# Study Guide: A Nanobody Against a Flavodoxin Family Protein

Target, a flavodoxin family protein from *Phoenicibacter congonensis* (possibly one domain of it): MSLISIICGSPREEGRCQCFASGVFEEKIAMNPDSEVALVSIADMDICGCDGCDGCKDDFECVIDDDMPDIMEYFRESDELIIVSPIYMAGVPSQFKAVLDRLQPLFWEDVRHGEMKPAEVHLFGEGKDPYGSDGAVLSIKSALHVAGYEVKNVELHIN

Starting binder, a nanobody: QVQLQESGGGLVQAGSSLRLACAATGSIFNIDNMGWYRQAPGKQRGMVAIITSSGSTIYADSVKGRFTISRDNAKNTVYLQMNSLKPEDTATYYCHAAEIGRTPHIITTSNYWGQGTQVTVSS

Modelled complex:
């Protein structure tokens, strides 16, 4: 039984990212009837940024008591990952960056030296910014690599 | 804890019709999508038709205009009306149901399959 997870990193409860993520969810269900499919929305989740405390170094569990453990399961257990995020200030939203930073336990666990699983990334922006989307892409690729995912495709959805 | 029971398969001549039924029982209160998939010998299992609890439908291109999926939500039963049957429709037809689990931030699926019913279309 495989797990396909869609992570929507938008801080908004509704909008382009949520609509797109819901569409991917419906498609994956229809095309993958042997897979479990999950859609995770970080909007209104209580997720603090990483403190850099190294409290997760020995047992690979973060000491911060918030909503991040609910999401961590999907980073650990998925066989395929789909990231959907808006572009905020040439990066990802601060709320989603907190999630990416909180993947630190997987770095200590050395997940990145195991078997890599596929991921794809969908970024949403308003127009051509002088600094583009490269910062968002790099931030996501770096964090997903730590979590054991190789980004196979990045799609930019620019209006 | 969801059980799916198919019925209505059989042997028919090309051009004939059949109606398949699939009843869901057990812990069925969160079943959303139901549908039919088919597998011919030596082929991968493929989607035939899907229907949601709201009545939205998706069909494989090969069956559009000939097959109709319908659903009785009160009975948690899905039907596949198969008209103008062709020999290439010969397959084992499997009922599928997707259960949706929801929390405020996470939506997940669980999948259930019937044991299959044989449809054979002779020329």

Residues are numbered sequentially along each chain shown, not by an antibody scheme. The target site combines a helix (Phe25 to Met31), a loop (Pro33 to Ser35), a strand (Glu36 to Ser41), the nearby Met45, and Asp70 and Tyr74 on another helix. It mixes greasy surface with acidic residues: Glu26, Glu27, Asp34 and Asp70.

In the starting model, the nanobody's third loop (CDR3) runs along the target strand. Binder residues His105, Ile107 and Thr109 make backbone-to-backbone hydrogen bonds with target Ser41, Leu39 and Val37. Ile50, in the second loop (CDR2), rests on Ala30. Structures and rankings alike come from computation; nobody has measured this binding.

## 1. I100L, H105S, I106M

What happens when three CDR3 residues change together? Ile100 packs against target Phe25, and Ile106 sits against Val40 and Tyr74. His105 pairs with Ser41 through its backbone, while its side chain bonds to the backbone of Ala43 and touches Asp44 and Met45.

This design ranks far worse, and the running best stays the starting design. The model no longer places the nanobody confidently, so there are no new contacts to interpret. The three substitutions cannot be separated.

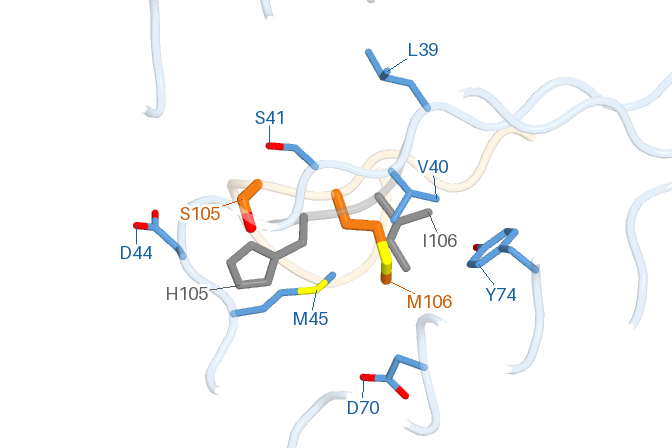
Close-up of H105S and I106M near target Val40, Ser41, Met45 and Tyr74, with old side chains gray, new ones orange and target residues blue. Only one of the repeated predictions is pictured each time, with dashes for its possible hydrogen bonds; only those that persist from model to model count as bonds in the text.

## 2. N33M, I100G, H105N

Can a greasier first loop (CDR1) offset a trimmed CDR3? Asn33 only grazes target Glu26 and Ile29. Ile100 packs on Phe25, and His105 has the contacts described above.

By the score, this design is far inferior to the running best, still the starting design. Met33 does pack on Glu26 and Ile29, and Asn105 keeps both the strand pairing and a side-chain bond to Ala43's backbone. Gly100, however, has no steady target contact. Losing that greasy side chain may contribute, though the grouped substitutions leave this unproven.

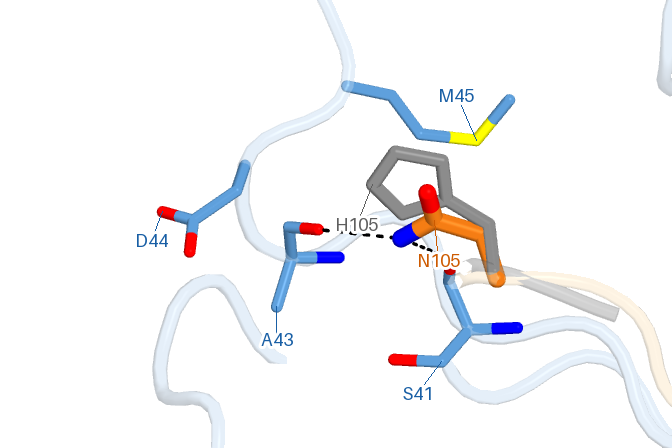
Close-up of H105N near target Ser41, Ala43, Asp44 and Met45.

## 3. I50T, I106E

How does the site respond to more polar residues at two greasy positions? Ile50 rests on target Ala30, and Ile106 packs on Val40 and Tyr74.

The result ranks far worse, so the starting design remains the running best. Again no reliable placement emerges. A likely factor is Glu106, which would bring negative charge to a greasy patch that also has Asp70 nearby, but I50T could share the blame.

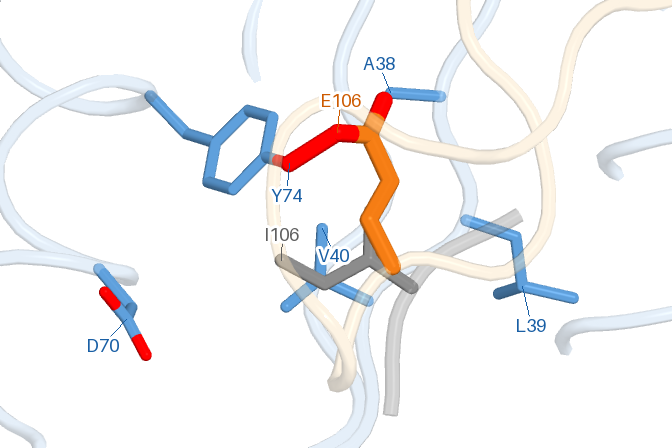
Close-up of I106E near target Val40, Asp70 and Tyr74.

## 4. N33L, N111S

What if CDR1 gains a greasy residue while CDR3 gets a smaller polar one? Asn33 grazes Glu26 and Ile29. Asn111's side chain hydrogen-bonds to the backbones of target Pro33 and Ser35, and also packs on Pro33.

Measured against the running best, this design ranks worse and is set aside. Leu33 now packs on Ile29, but Ser111 keeps only the bond to Pro33's backbone. Serine's shorter side chain probably reaches less of the loop.

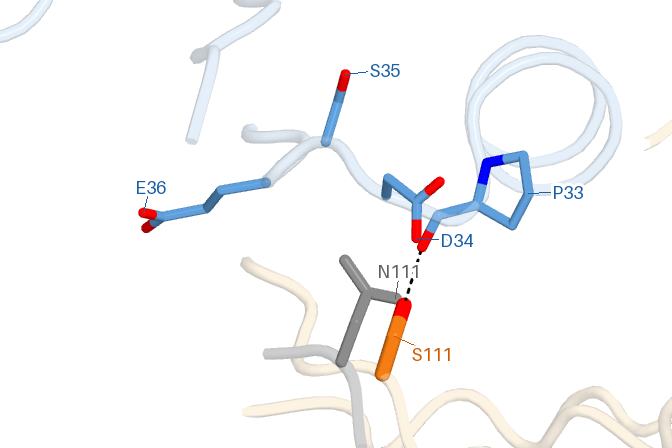
Close-up of N111S near target Pro33 and Ser35.

## 5. T108I, T109D

Can neighboring threonines in CDR3 be replaced? Thr108 packs on target Ala38. Thr109 packs on Phe25 and Ile29, and bonds to Val37's backbone through both its backbone and its side chain.

There is little to choose: the design ranks about level with the running best and does not replace it. Asp109 keeps the backbone pairing but loses the side-chain bond, while Ile108 touches its surroundings only lightly. Elsewhere, binder Tyr37 gains a hydrogen bond to Glu26, but Ile100 leaves Phe25. These gains and losses may roughly cancel.

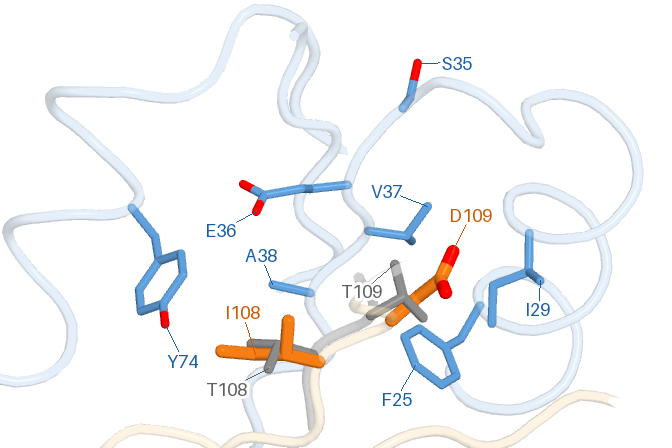
Close-up of T108I and T109D near target Phe25, Ile29, Val37 and Ala38.

## 6. I58R, G101D

What can charged residues do at two positions without steady target contacts? Ile58 lies in CDR2 and Gly101 in CDR3.

This design ranks better and becomes the running best. Arg58 forms a salt bridge with target Glu27, a sensible match of opposite charges. Asp101 still makes no steady contact, and Ile100 loses Phe25, so that loss need not be decisive by itself. The gain belongs to the pair, although Arg58 is the only one with a visible new contact.

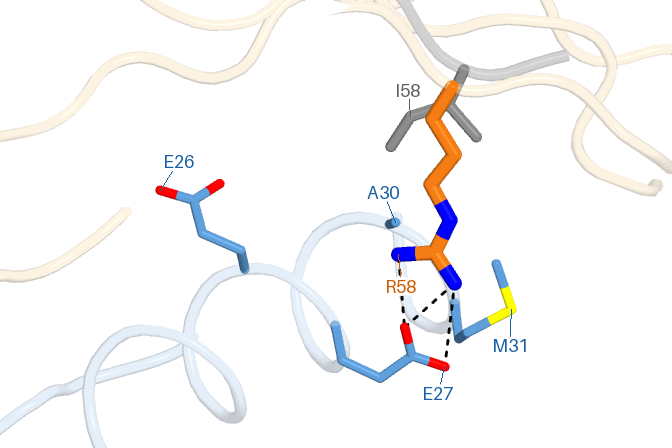
Close-up of I58R near target Glu26, Glu27, Ala30 and Met31.

## 7. H105M, T108I, N111S

Does a greasier CDR3 suit the new running best? His105 pairs with Ser41, bonds to Ala43's backbone and touches Asp44 and Met45. Thr108 packs on Ala38, and Asn111 bonds to the backbones of Pro33 and Ser35.

By the score it is far inferior, and the I58R, G101D design is retained. Met105 preserves the strand pairing and its packing but loses the bond to Ala43. Ile108 still packs on Ala38, while Ser111 loses its bond to Ser35. Lost polar contacts may matter, yet they do not explain so large a drop.

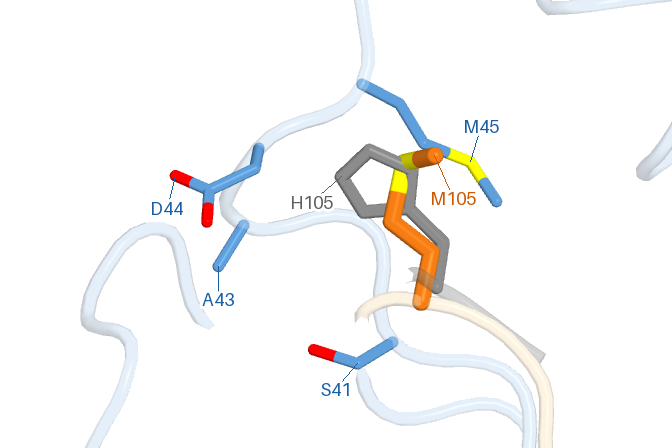
Close-up of H105M near target Ser41, Ala43, Asp44 and Met45.

## 8. I50M, I106M

Would methionine serve as well as isoleucine at two greasy contacts? Ile50 packs on target Ala30, and Ile106 on Val40 and Tyr74.

The pair ranks worse, leaving the running best unchanged. Oddly, Met50 keeps Ala30, and Met106 keeps its partners while adding Asp70. The contacts therefore do not explain the result; methionine's greater flexibility is one possible cost.

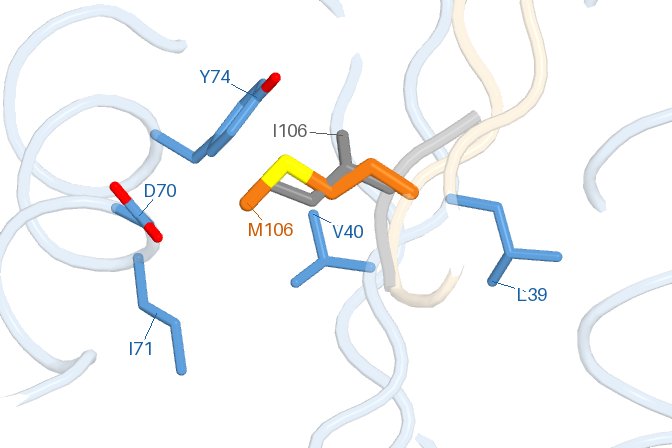
Close-up of I106M near target Val40, Asp70 and Tyr74.

## 9. I50F, I100L

What changes when CDR2 receives an aromatic ring and CDR3 a differently shaped greasy residue? Ile50 touches Ala30, while Ile100 has no steady contact in the running best.

The new design is superior by the score and becomes the running best. Phe50 covers Ile29 as well as Ala30, and Leu100 packs on Phe25. More greasy contact on the target helix is a plausible reason, shared between the two substitutions.

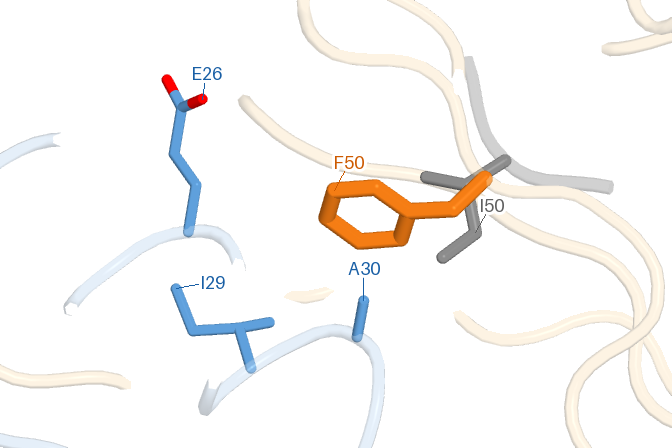
Close-up of I50F near target Ile29 and Ala30.

## 10. F50W, T52I

Is a still larger ring useful at position 50, alongside a greasier neighbor in CDR2? Phe50 packs on Ile29 and Ala30, and Thr52 packs on Glu26.

The score barely separates this design from the running best, which stays in place. Trp50 adds contact with Glu26, but Ile52 only grazes that same residue. The larger ring's gain may be offset by its neighbor's loss.

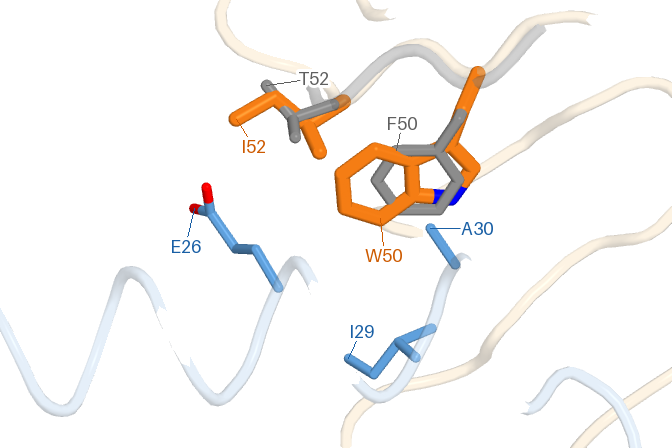
Close-up of F50W and T52I near target Glu26, Ile29 and Ala30.

## 11. H105G, I107T

How much do two CDR3 side chains matter beside the target strand? His105 pairs with Ser41, bonds to Ala43's backbone and packs on Asp44 and Met45. Ile107 packs on Phe25 and Leu39 and pairs with Leu39's backbone.

This one ranks about the same, and the running best holds. Gly105 gives up every side-chain contact but keeps the backbone pairing. Thr107 also stays paired, though it no longer packs on Leu39. The surviving backbone bonds may cushion the losses.

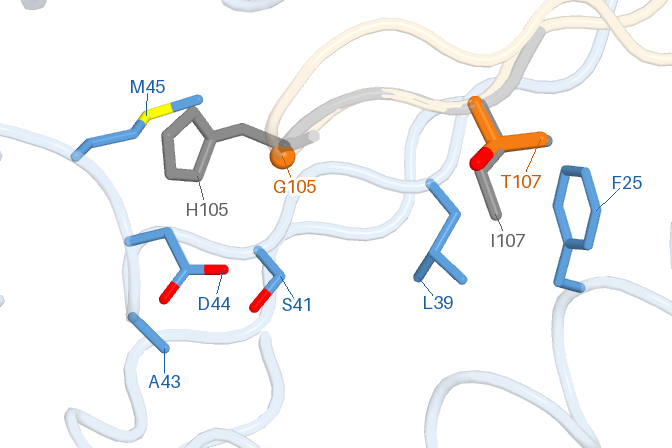
Close-up of H105G and I107T near target Phe25, Leu39, Ser41 and Met45.

## 12. R58K, H105K, N111Q

Can similar or longer polar side chains stand in at three positions? In the running best, Arg58 packs on Glu27, His105 keeps its usual contacts, and Asn111 bonds to the backbones of Pro33 and Ser35.

The answer ranks worse, so nothing is carried forward. Lys58 drifts from Glu27 to graze Ala30 and Met31. Lys105 stays paired with Ser41 but loses Ala43, and Gln111 keeps only its bond to Ser35's backbone. Weaker polar contacts are a reasonable suspect, with no single substitution isolated.

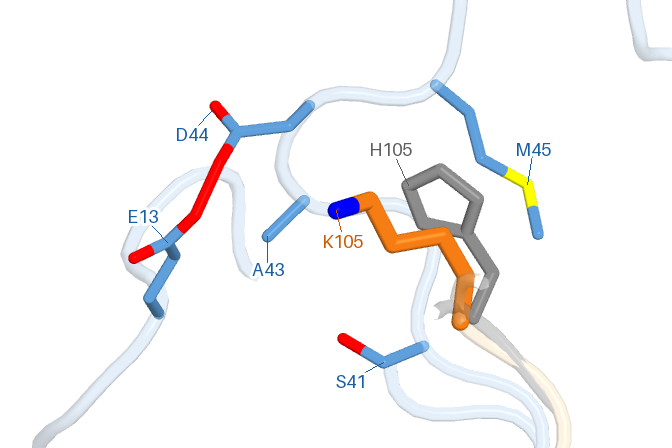
Close-up of H105K near target Ser41, Ala43, Asp44 and Met45.

## 13. N33Y, T52S, H105G

What follows from an aromatic residue in CDR1 combined with two smaller residues elsewhere? Asn33 grazes Ile29, Thr52 packs on Glu26, and His105 contacts Ser41, Ala43, Asp44 and Met45.

This combination ranks better and becomes the running best. Tyr33 packs on Glu26 and Ile29. Ser52 only skims Glu26, while Gly105 retains its backbone bond to Ser41. Tyrosine's broad ring may help cover the helix, but the credit belongs to all three substitutions.

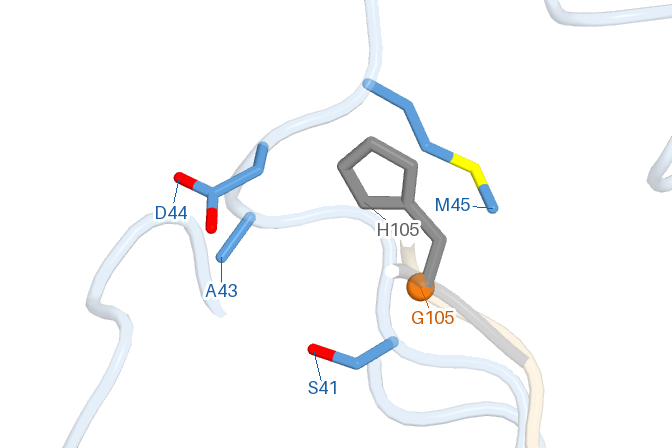
Close-up of H105G near target Ser41, Ala43, Asp44 and Met45.

## 14. S52G, N111L

Can position 111 exchange hydrogen bonds for greasy contact while position 52 loses its side chain? Ser52 barely meets Glu26, and Asn111 bonds to the backbones of Pro33 and Ser35.

The design ranks about even with the running best, which is kept. Gly52 has no steady contact. Leu111 loses both bonds but packs on Met1, Asp34, Ser35 and Glu36, a trade that may balance out.

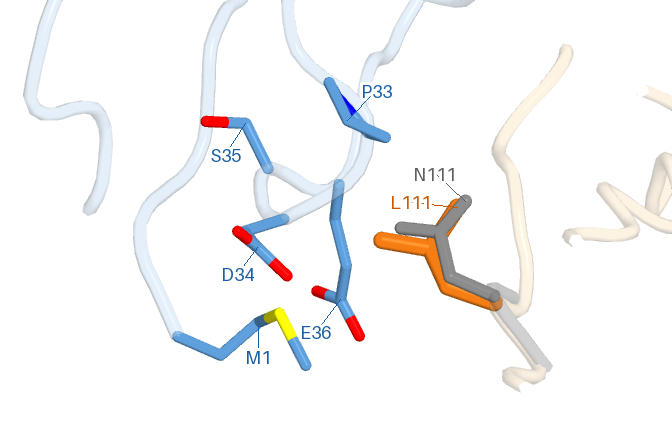
Close-up of N111L near target Met1, Asp34, Ser35 and Glu36.

## 15. F50Y, A98N, P104N

Does added polarity suit CDR2 and CDR3? Phe50 packs on Glu26, Ile29 and Ala30; Ala98 grazes Ile29; Pro104 grazes Met45.

By the score it is inferior, and the running best stands. Tyr50 loses its packing on Glu26, though Tyr33 gains a hydrogen bond to that residue. Asn98 packs on Ile29, and Asn104 makes only slight contacts. Extra polarity near greasy surface may cost something, but the contacts give no clear verdict.

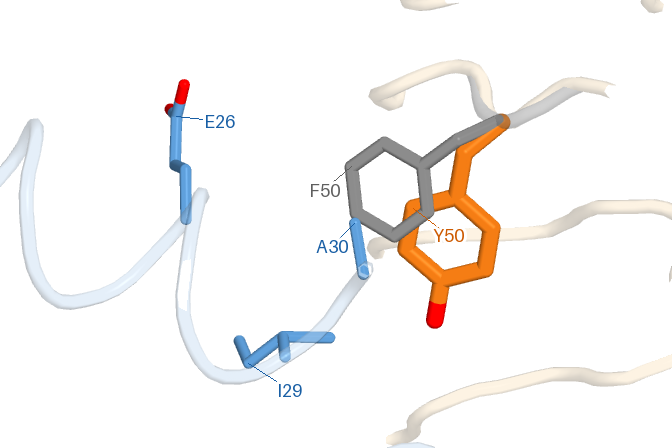
Close-up of F50Y near target Glu26, Ile29 and Ala30.

## What this target wants from a binder

The overall best is the design from N33Y, T52S, H105G, which also carries I58R, G101D, I50F and I100L. It ranks far better than the start, with a confidently predicted interface: QVQLQESGGGLVQAGSSLRLACAATGSIFNIDYMGWYRQAPGKQRGMVAFISSSGSTRYADSVKGRFTISRDNAKNTVYLQMNSLKPEDTATYYCHAAELDRTPGIITTSNYWGQGTQVTVSS

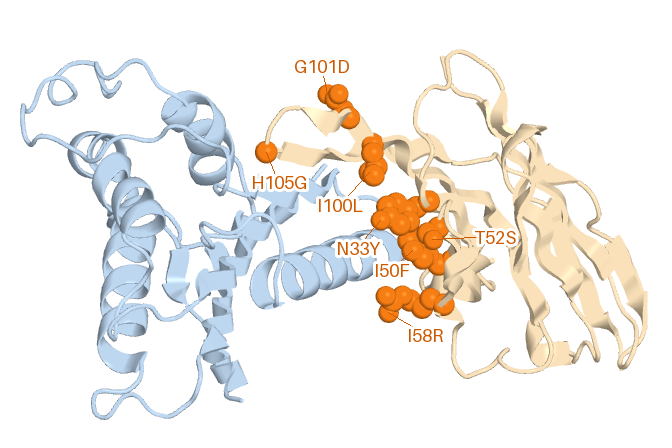
The whole final complex, with the target pale blue, the binder pale orange and the side chains that differ from the start shown as orange spheres.

The predictions favor broad, greasy coverage of the target helix. At position 50, phenylalanine does well and tryptophan holds level, while threonine, methionine and tyrosine appear only in lower-ranked combinations. Tyrosine suits position 33; leucine and methionine there add contact without a better ranking. Leucine at 100 can cover Phe25, although it also appears in the failed first combination.

Arginine at 58 suits the acidic Glu26 and Glu27, and lysine looks like a weaker substitute. Along the strand, the backbone pairing of positions 105, 107 and 109 matters more visibly than the side chain at 105, where glycine is tolerated. Isoleucine remains the safest choice at 106: methionine and especially glutamate appear in poorer designs. At 111, asparagine's bonds to the loop are worth keeping; leucine offers a level trade, whereas serine and glutamine occur only in losing groups.

Avoid placing negative charge near Asp70, and do not judge a substitution by its contact count alone. Most of these lessons come from grouped substitutions, so single changes would be needed to confirm them.